The binder covers a helical face of the acyl carrier protein from Novosphingobium, where exposed hydrophobic side chains lie among acidic ones, and reaches across to the protein's N-terminus. It is an antibody Fv, with residues numbered sequentially along each of its chains, VH and VL. Every structure and binding outcome here comes from prediction, and none has been measured.

Target sequence: MTVTAQAILSTIAAEAGLDEEALKPDATLEELDISSLDLASAVFALEDNFGIEVEPSDIDRSFTVSRLIDHVMSLADK

Starting design: VH: EVKLEESGGGLVQPGGSMKLSCVASRFDFSLYIINWVRQSPEKGLEWVAQINNGSKSYATHYAESVKGRFTISRDDSKSSVYLQMNNLRAEDTGIYYCTGPRNENWGQGTLVTVSA VL: DIVMTQAAPSVPVTPGESVSISCRSSKSLQAFYGLARLYWFLQRPGQSPQLLIYRASRRASGVPDRFSGSGSGTAFTLRISRVEAEDVGVYYCMQNEDGPFTFGAGTKLELK

Co-folded model of the target and the binder:
């Protein structure tokens, strides 16, 4: 079993205090009011839960949800 | 509600063997890193072993005190993690917990007593 | 291994008081925006450990806002305002940044 896009989405939503349905693929993290603190918290959660090591400097609030998920998925496969 | 349930503990003599089980329900077990943690009055809480998910090829890690004697494994089709404990010593006595996602989910524990 | 030290083995408290429980790590823990791989647990008598604070400063689901965590580097604090009877138990800190996860020896909160 490999980590899925849905598992990543759920983790991000939980750390940001949002319903998964609010995380529209085309919305940027900034548009969703996901703070840098929330994003940092999600990075820690991805490592704790799934062992995915995300470099904080490689992502920022201008990413869309879909771009963030794609980035994290690319790291899970490595 | 996420639920973890440990089982398999009991009384065993030094040098003996025992296999613990942890069964998970109400979450997709296969995605998560799973840990065993034990607790004794003398050493307190002590991490024992970890097993990764399939994305990390089920990599395992062990505390130095148990390396070579304990083996962690998982069966994702049964939502289960196991801890095979060999060559048990008195200092292995304690309550063994499995922990689930985000270290938020601990089972009730299973008592292992190693005594002559 | 990172050694986690909770210098006080017990703290007596009167209900309604505020208390702080300290935890020091033998190595500086990396932090971003006040988040570090430092965790606080409460173990009530006869129960499994319950997560209170994760990443040094975030409350776990269902934890009252009278619990707060702070600190960075090597020094971390759990603060409990307006202590209640249900807060009795042993408080443990834990790190999961480097090497094996390690726990403090615990600090027992006792009502006077």
């Amino acid at each position: 079993m490999t980590v899925t896009a849905q598992a990543i989405l759920s983790t991000i939503a939980a750390e940001a205090g949002l319903d998964e349905e609010a995380l529209k693929p085309d919305a940027t993290l900034e548009e969703l009011d996901i703070s840098s603190l929330d994003l940092a918290s999600a990075v820690f959660a991805l490592e704790d839960n799934f062992g995915i090591e995300v470099e904080p400097s490689d992502i920022d609030r201008s990413f869309t949800v879909s771009r963030l998920i794609d980035h994290v998925m690319s790291l899970a496969d490595k | 509600e996420v639920k973890l349930e440990e089982s398999g503990g009991g009384l065993v003599q030094p040098g003996g063997s025992m296999k613990l089980s942890c069964v998970a329900s109400r979450f997709d077990f296969s995605l998560y890193i799973i840990n065993w943690v034990r607790q004794s009055p003398e050493k307190g809480l002590e991490w024992v072993a970890q097993i990764n998910n399939g994305s990390k090829s089920y990599a395992t890690h062990y505390a130095e005190s148990v390396k070579g004697r304990f083996t962690i494994s998982r069966d994702d089709s049964k939502s289960s993690v196991y801890l095979q404990m060999n060559n048990l010593r008195a200092e292995d006595t304690g309550i063994y917990y499995c922990t689930g996602p985000r270290n938020e989910n601990w089972g009730q524990g299973t008592l292992v007593t190693v005594s002559a | 291994d990172i050694v986690m030290t909770q210098a006080a083995p017990s703290v007596p408290v009167t209900p309604g008081e505020s208390v702080s429980i300290s935890c020091r790590s033998s190595k500086s823990l990396q932090a971003f925006y006040g988040l570090a791989r430092l965790y606080w647990f409460l173990q009530r008598p006869g129960q499994s450990p319950q997560l209170l604070i994760y990443r040094a400063s975030r409350r776990a689901s269902g934890v009252p806002d009278r619990f707060s965590g702070s600190g960075s580097g090597t020094a971390f604090t759990l603060r409990i305002s307006r202590v209640e009877a249900e807060d009795v138990g042993v408080y443990y800190c834990m790190q999961n940044e480097d090497g094996p996860f390690t726990f403090g020896a615990g600090t027992k909160l006792e009502l006077k």

Each variant is built on and compared with the baseline, the best design so far, beginning with the starting design.

Problem: What does VH Y32R/P101H with VL L35F do?

Solution: Predicted binding is reduced, and the baseline stays. VH Y32 lies against target N49 and F50, VH P101 grazes N49, and VL L35 nestles among target L37, A40, S41 and F44. The variant cannot be placed reliably. New charge or bulk may disturb these fits, but no single substitution can be blamed.

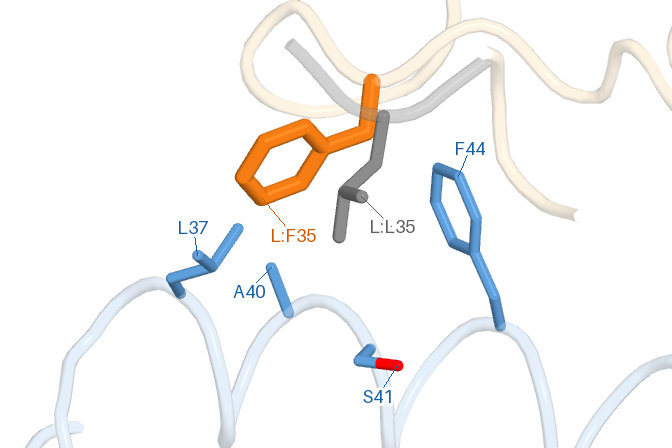
VL L35F overlaid on the baseline pose, with the old side chain gray, the new one orange, and target L37, A40, S41 and F44 blue. Throughout, dashed lines are the polar contacts of just the one model drawn; the discussion ignores those that don't recur across predictions.

Problem: How does VH L31Y/K56N, in CDR-H1 and CDR-H2, fare?

Solution: Computed binding goes up, making this the baseline. Leucine at VH 31 touched only target F50, whereas tyrosine also spreads over M1, T2, V3, T4 and A7. At VH 56, the hydrogen bond to the target backbone moves from G51 to F50. The broad ring plausibly helps by spanning neighboring patches, though its effect is not isolated. Elsewhere, VL Y54 gains a hydrogen bond to target E15, while VL R55 loses its salt bridge there and VL Y39 its bond to target D48.

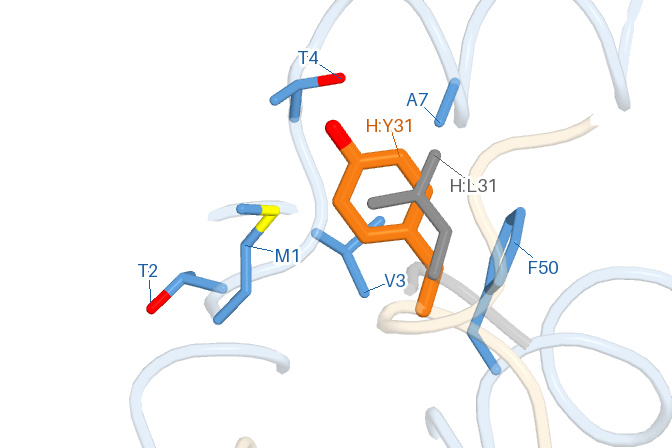
VH L31Y beside target M1, T2, V3, T4, A7 and F50.

Problem: What follows from VH R102A with VL R55F/F101Y?

Solution: The trio is predicted to stabilize the complex and is carried forward. VH 102 gives up a salt bridge to target E15. VL 55, in CDR-L2, trades one to target D48 for packing across S41, F44 and A45, and VL Y39 regains its bond to D48. VL 101 makes no lasting contact either way. A ring may suit this largely nonpolar patch better than a charge, but the credit cannot be divided.

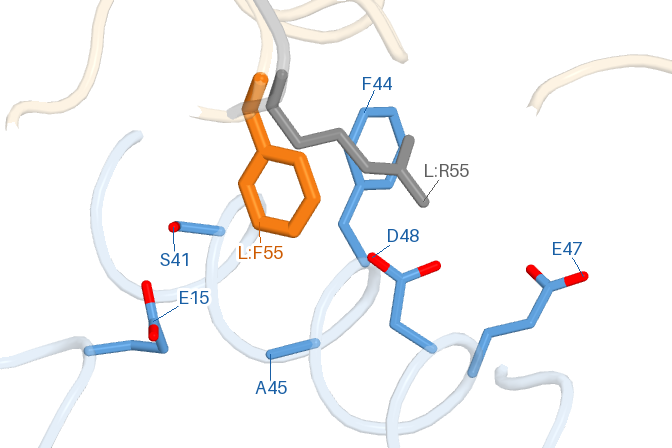
VL R55F with target E15, S41, F44, A45, E47 and D48.

Problem: What about VH N52W with VL R58Y?

Solution: Computed binding falls steeply, and the pair is dropped. VH N52 only brushes target F50, but VL R58 forms a salt bridge with target D38 and hydrogen bonds with S41 and the E15 backbone. No dependable structure emerges, so lost positive charge and crowding by tryptophan both remain possible causes.

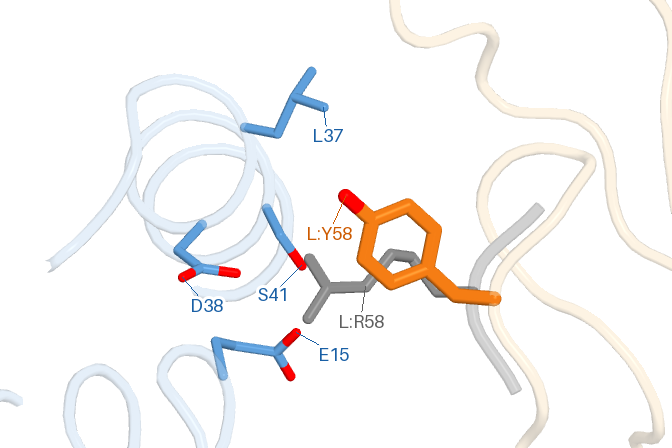
VL R58Y near target E15, L37, D38 and S41.

Problem: Does VH S30N/I34M, in CDR-H1, change anything?

Solution: Predicted binding is essentially unchanged, so the baseline holds. VH 30 rests on target M1 as either serine or asparagine, and neither side chain at VH 34 steadily touches the target.

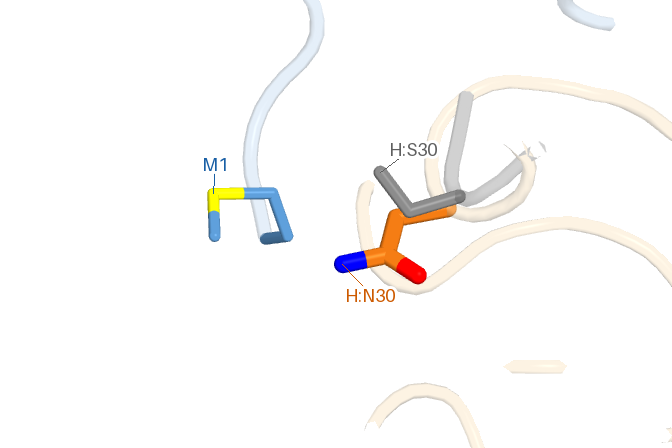
VH S30N next to target M1.

Problem: And VH S30N alone?

Solution: Predicted binding is improved, and the substitution is kept. VH N30 still rests on target M1, but VH G54 and framework VH D76 now hydrogen-bond to the M1 backbone, and VL Y33 picks up target L37. Asparagine may help settle the loops around the target's N-terminus. The comparison suggests that VH I34M cancelled this benefit.

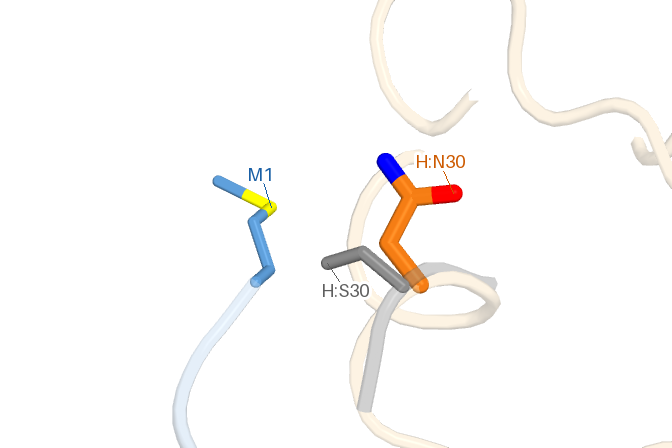
VH S30N and target M1.

Problem: How does VH I34M do alongside VL P100T?

Solution: This variant is less likely to bind, by the model, and is set aside. Neither position holds the target directly, yet VH G54, Y58 and D76 lose their bonds to the target M1 backbone, while VH S55 gains one. An indirect change in loop shape would fit both appearances of VH I34M, although VL P100T may contribute.

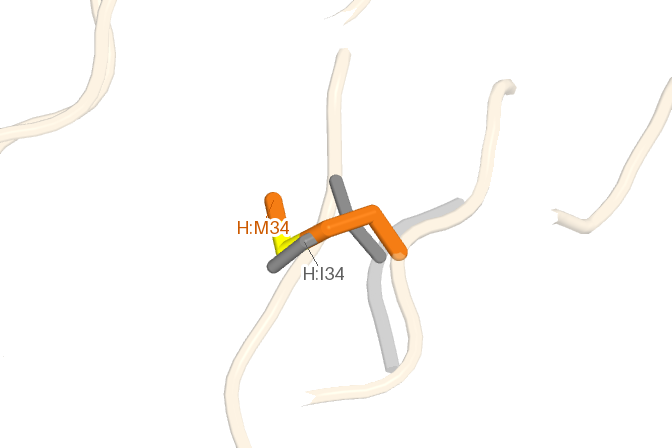
VH I34M, with no target residue near enough to draw.

Problem: What happens with VH Y32W and VL R37S?

Solution: They are predicted to destabilize the complex severely and are discarded. In the baseline, VH Y32 covers target N49 and F50, while VL R37 lies along target F44, bonds to its backbone and forms salt bridges with E47 and D48. Serine has neither that reach nor that charge, and tryptophan may fit poorly. Without a trustworthy pose, both explanations are inferences.

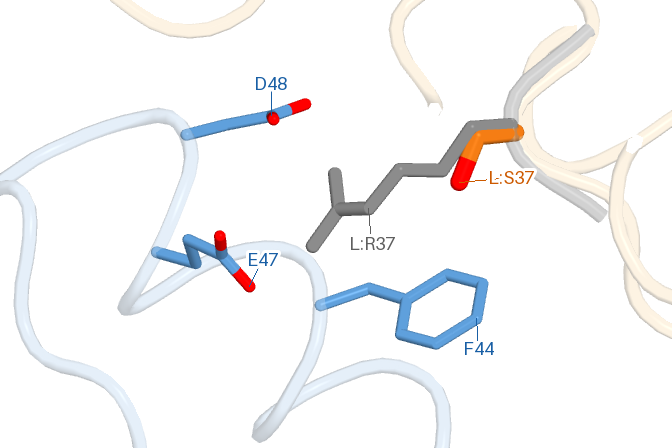
VL R37S overlaid on the baseline pose, with target F44, E47 and D48.

Problem: What is the effect of VL Y33N, in CDR-L1?

Solution: Predicted binding is greatly reduced, so tyrosine stays. Its ring lies over target S36, L37 and A40, and with asparagine the model finds no convincing placement. A small polar side chain probably cannot replace that broad packing surface.

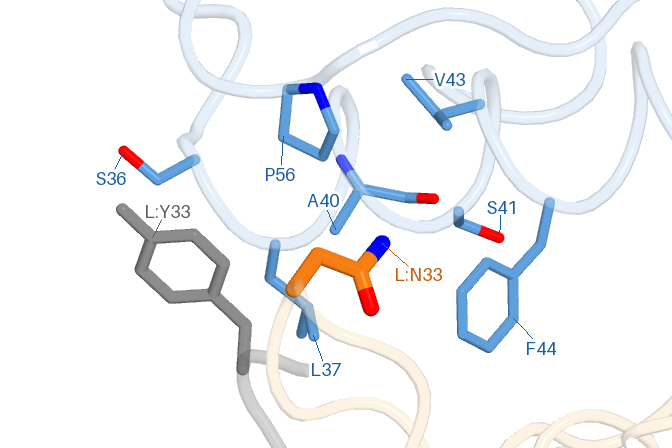
VL Y33N overlaid on the baseline pose, with target residues including S36, L37 and A40.

Problem: In the same loop, what does VL A36S do?

Solution: Computed binding goes down sharply, and alanine is retained. It just grazes target F44, whereas serine makes no steady contact. Across the interface, VH G54, Y58 and D76 lose their bonds to target M1. The local contacts hardly explain so large an effect; perhaps the hydroxyl disturbs the shape of CDR-L1.

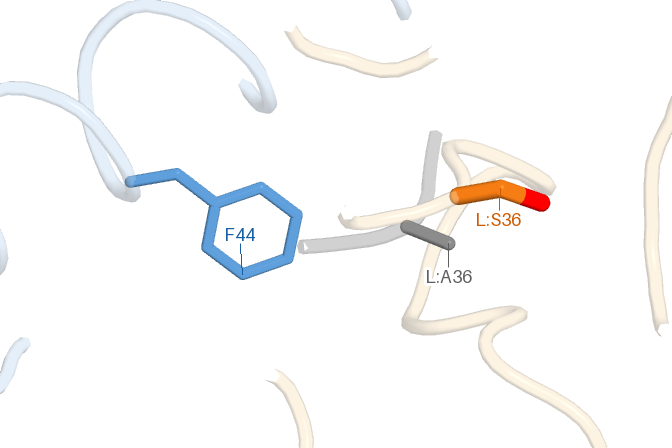
VL A36S beside target F44.

Problem: What if VH N103G, in CDR-H3, accompanies VL A36S?

Solution: The model makes this variant far less likely to bind, leaving the baseline in place. VH N103 had no persistent target contact, and the new complex is too uncertain to read. VL A36S could account for the drop by itself, so little is learned about glycine.

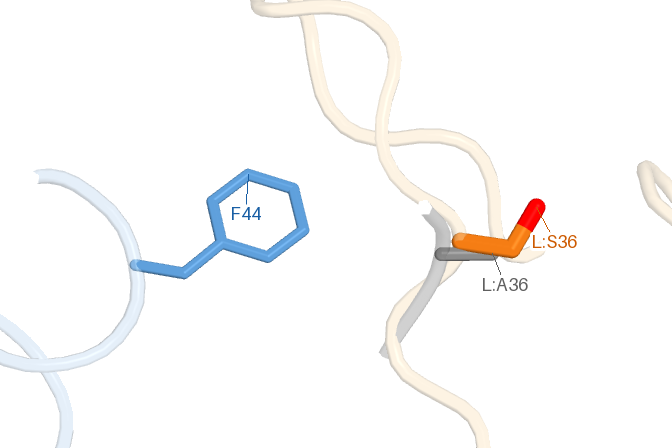
VL A36S overlaid on the baseline pose near target F44.

Problem: How about VL A36S/F55R?

Solution: Predicted binding is again much reduced, and neither is kept. The restored VL R55 forms salt bridges with target E15 and D48, hydrogen-bonds to S41 and still touches F44 and A45. However, VL R37 loses its bond to the target F44 backbone, as do VH G54 and D76 to target M1. The salt bridges evidently do not rescue a design carrying VL S36.

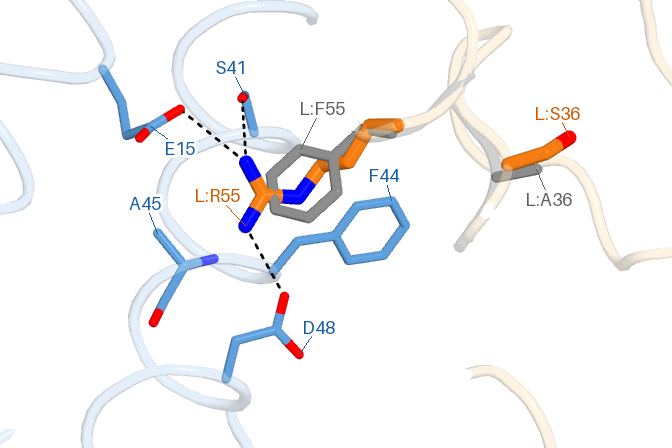
VL A36S/F55R with target E15, S41, F44, A45 and D48.

Problem: What comes of VL D98G, in CDR-L3?

Solution: Computed binding goes down, and the baseline stands. Neither residue engages the target steadily, but VH G54 and D76 let go of target M1. Glycine might loosen its loop, though the contacts offer no direct explanation.

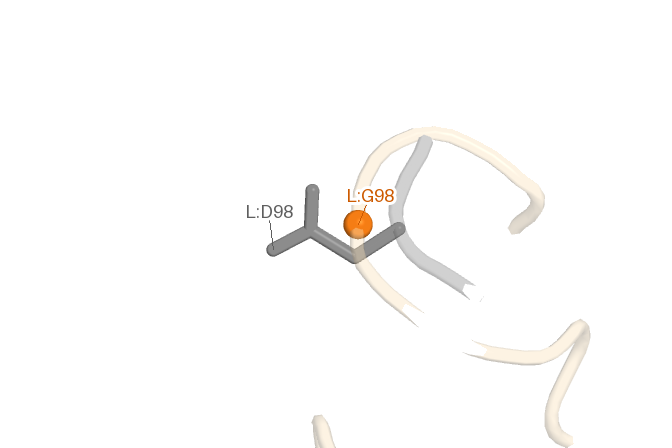
VL D98G, with no target residue within drawing range.

Problem: What does VH N103G/E104K do in CDR-H3?

Solution: Predicted binding is improved, and this becomes the baseline. VH K104 hydrogen-bonds to target N49, where glutamate had no stable contact. VH 103 remains unengaged, and VH A102 leaves target D48. Lysine plausibly suits this acidic surface better than glutamate, although glycine may also help the loop adjust.

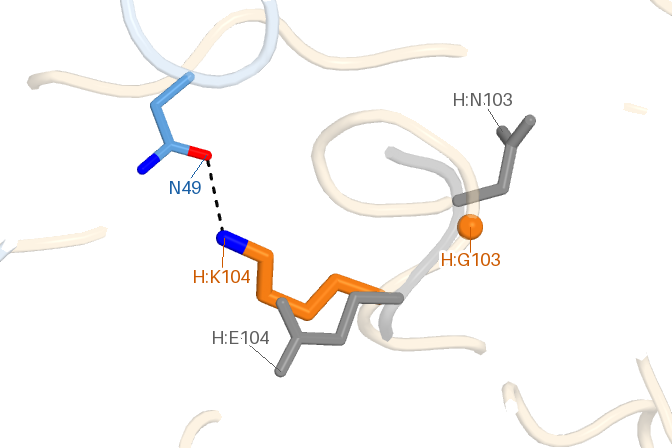
VH N103G/E104K with target N49.

Problem: How does VH N30S/N53K turn out?

Solution: It is predicted to destabilize the complex strongly, so both asparagines remain. VH N30S undoes the earlier gain beside target M1, and VH N53K replaces a residue that hydrogen-bonds to the target F50 backbone. Lysine may be too long for that bond, but no reliable pose is available to check.

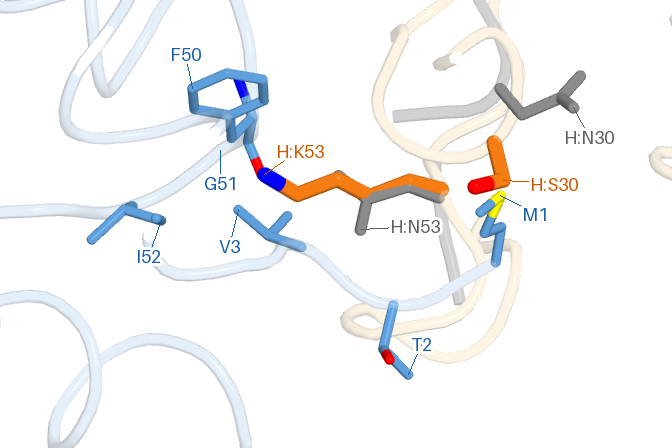
VH N30S/N53K overlaid on the baseline pose, with target residues including M1, V3, F50 and G51.

Problem: What results from VH F27V/I33W, in CDR-H1?

Solution: Computed binding drops far below the baseline, which is retained. VH F27 only skims target M1, while VH I33 sits against target N49 and F50 and pairs backbone to backbone with N49. The variant's placement is uncertain. Tryptophan could obstruct this close approach, or valine could leave the loop poorly supported.

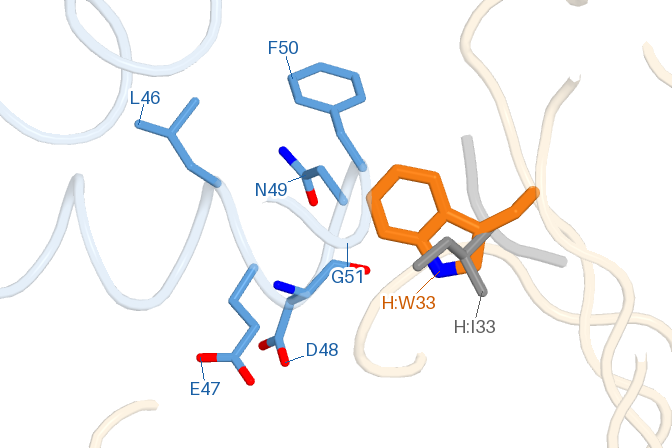
VH I33W overlaid on the baseline pose, with target L46 through G51.

Problem: What do VH Y31F/P101A and VL Y54F do together?

Solution: By the model, the variant is much less likely to bind, and it is not adopted. In the baseline, VH Y31 covers target M1, T4, A7 and F50, VH P101 meets target D48 and N49, and framework VL Y54 hydrogen-bonds to target E15. Phenylalanine lacks tyrosine's hydroxyl, and alanine lacks proline's rigidity. With no credible structure, these possible causes cannot be separated.

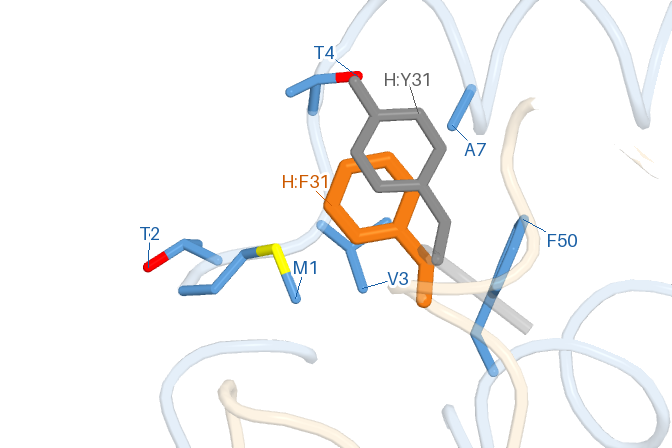
VH Y31F among target M1, T2, V3, T4, A7 and F50.

The best design overall carries VH S30N/L31Y/K56N/R102A/N103G/E104K and VL R55F/F101Y. Its predicted binding is greatly improved over the start, and its interface is modelled with confidence.

Final design: VH: EVKLEESGGGLVQPGGSMKLSCVASRFDFNYYIINWVRQSPEKGLEWVAQINNGSNSYATHYAESVKGRFTISRDDSKSSVYLQMNNLRAEDTGIYYCTGPAGKNWGQGTLVTVSA VL: DIVMTQAAPSVPVTPGESVSISCRSSKSLQAFYGLARLYWFLQRPGQSPQLLIYFASRRASGVPDRFSGSGSGTAFTLRISRVEAEDVGVYYCMQNEDGPYTFGAGTKLELK

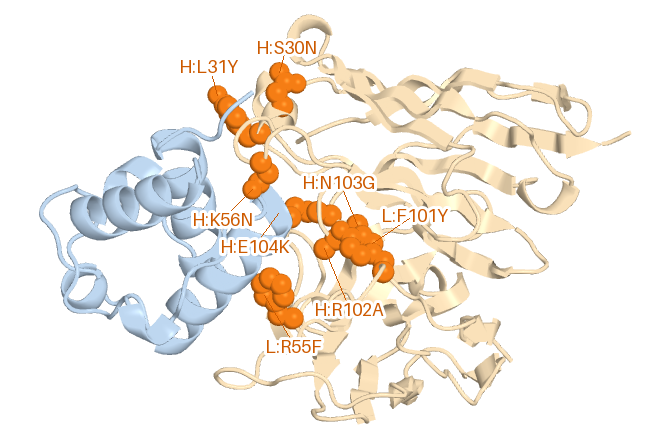
The whole final complex, with the target pale blue, the binder pale orange and side chains that differ from the start as orange spheres.

The predictions favor a binder that covers two hydrophobic patches and satisfies the polar groups around them. At target F50 and the N-terminus, that means tyrosines at VH 31 and 32, isoleucine at VH 33, and asparagines at VH 30, 53 and 56, with CDR-H2 bonding to exposed target backbone. Along the target helix from S36 to A45, it means aromatic or aliphatic packing from VL F32, Y33, L35 and F55.

Around these patches, the favored design offers VL R37 and R58 to the target's acids, VL Y39 and Y54 as hydrogen-bond partners, and VH K104 to target N49. Placement seems to matter more than total positive charge, since one improved variant shed two arginines. Many of these preferences rest on combined substitutions or on modelled contacts alone.

The clearest things to avoid are VL Y33N, A36S and D98G, each of which lowers predicted binding by itself. Tryptophan at VH 32, 33 or 52 and methionine at VH 34 are also suspect, though tested only in combination. Even positions that scarcely meet the target deserve care, probably because they shape the loops that do.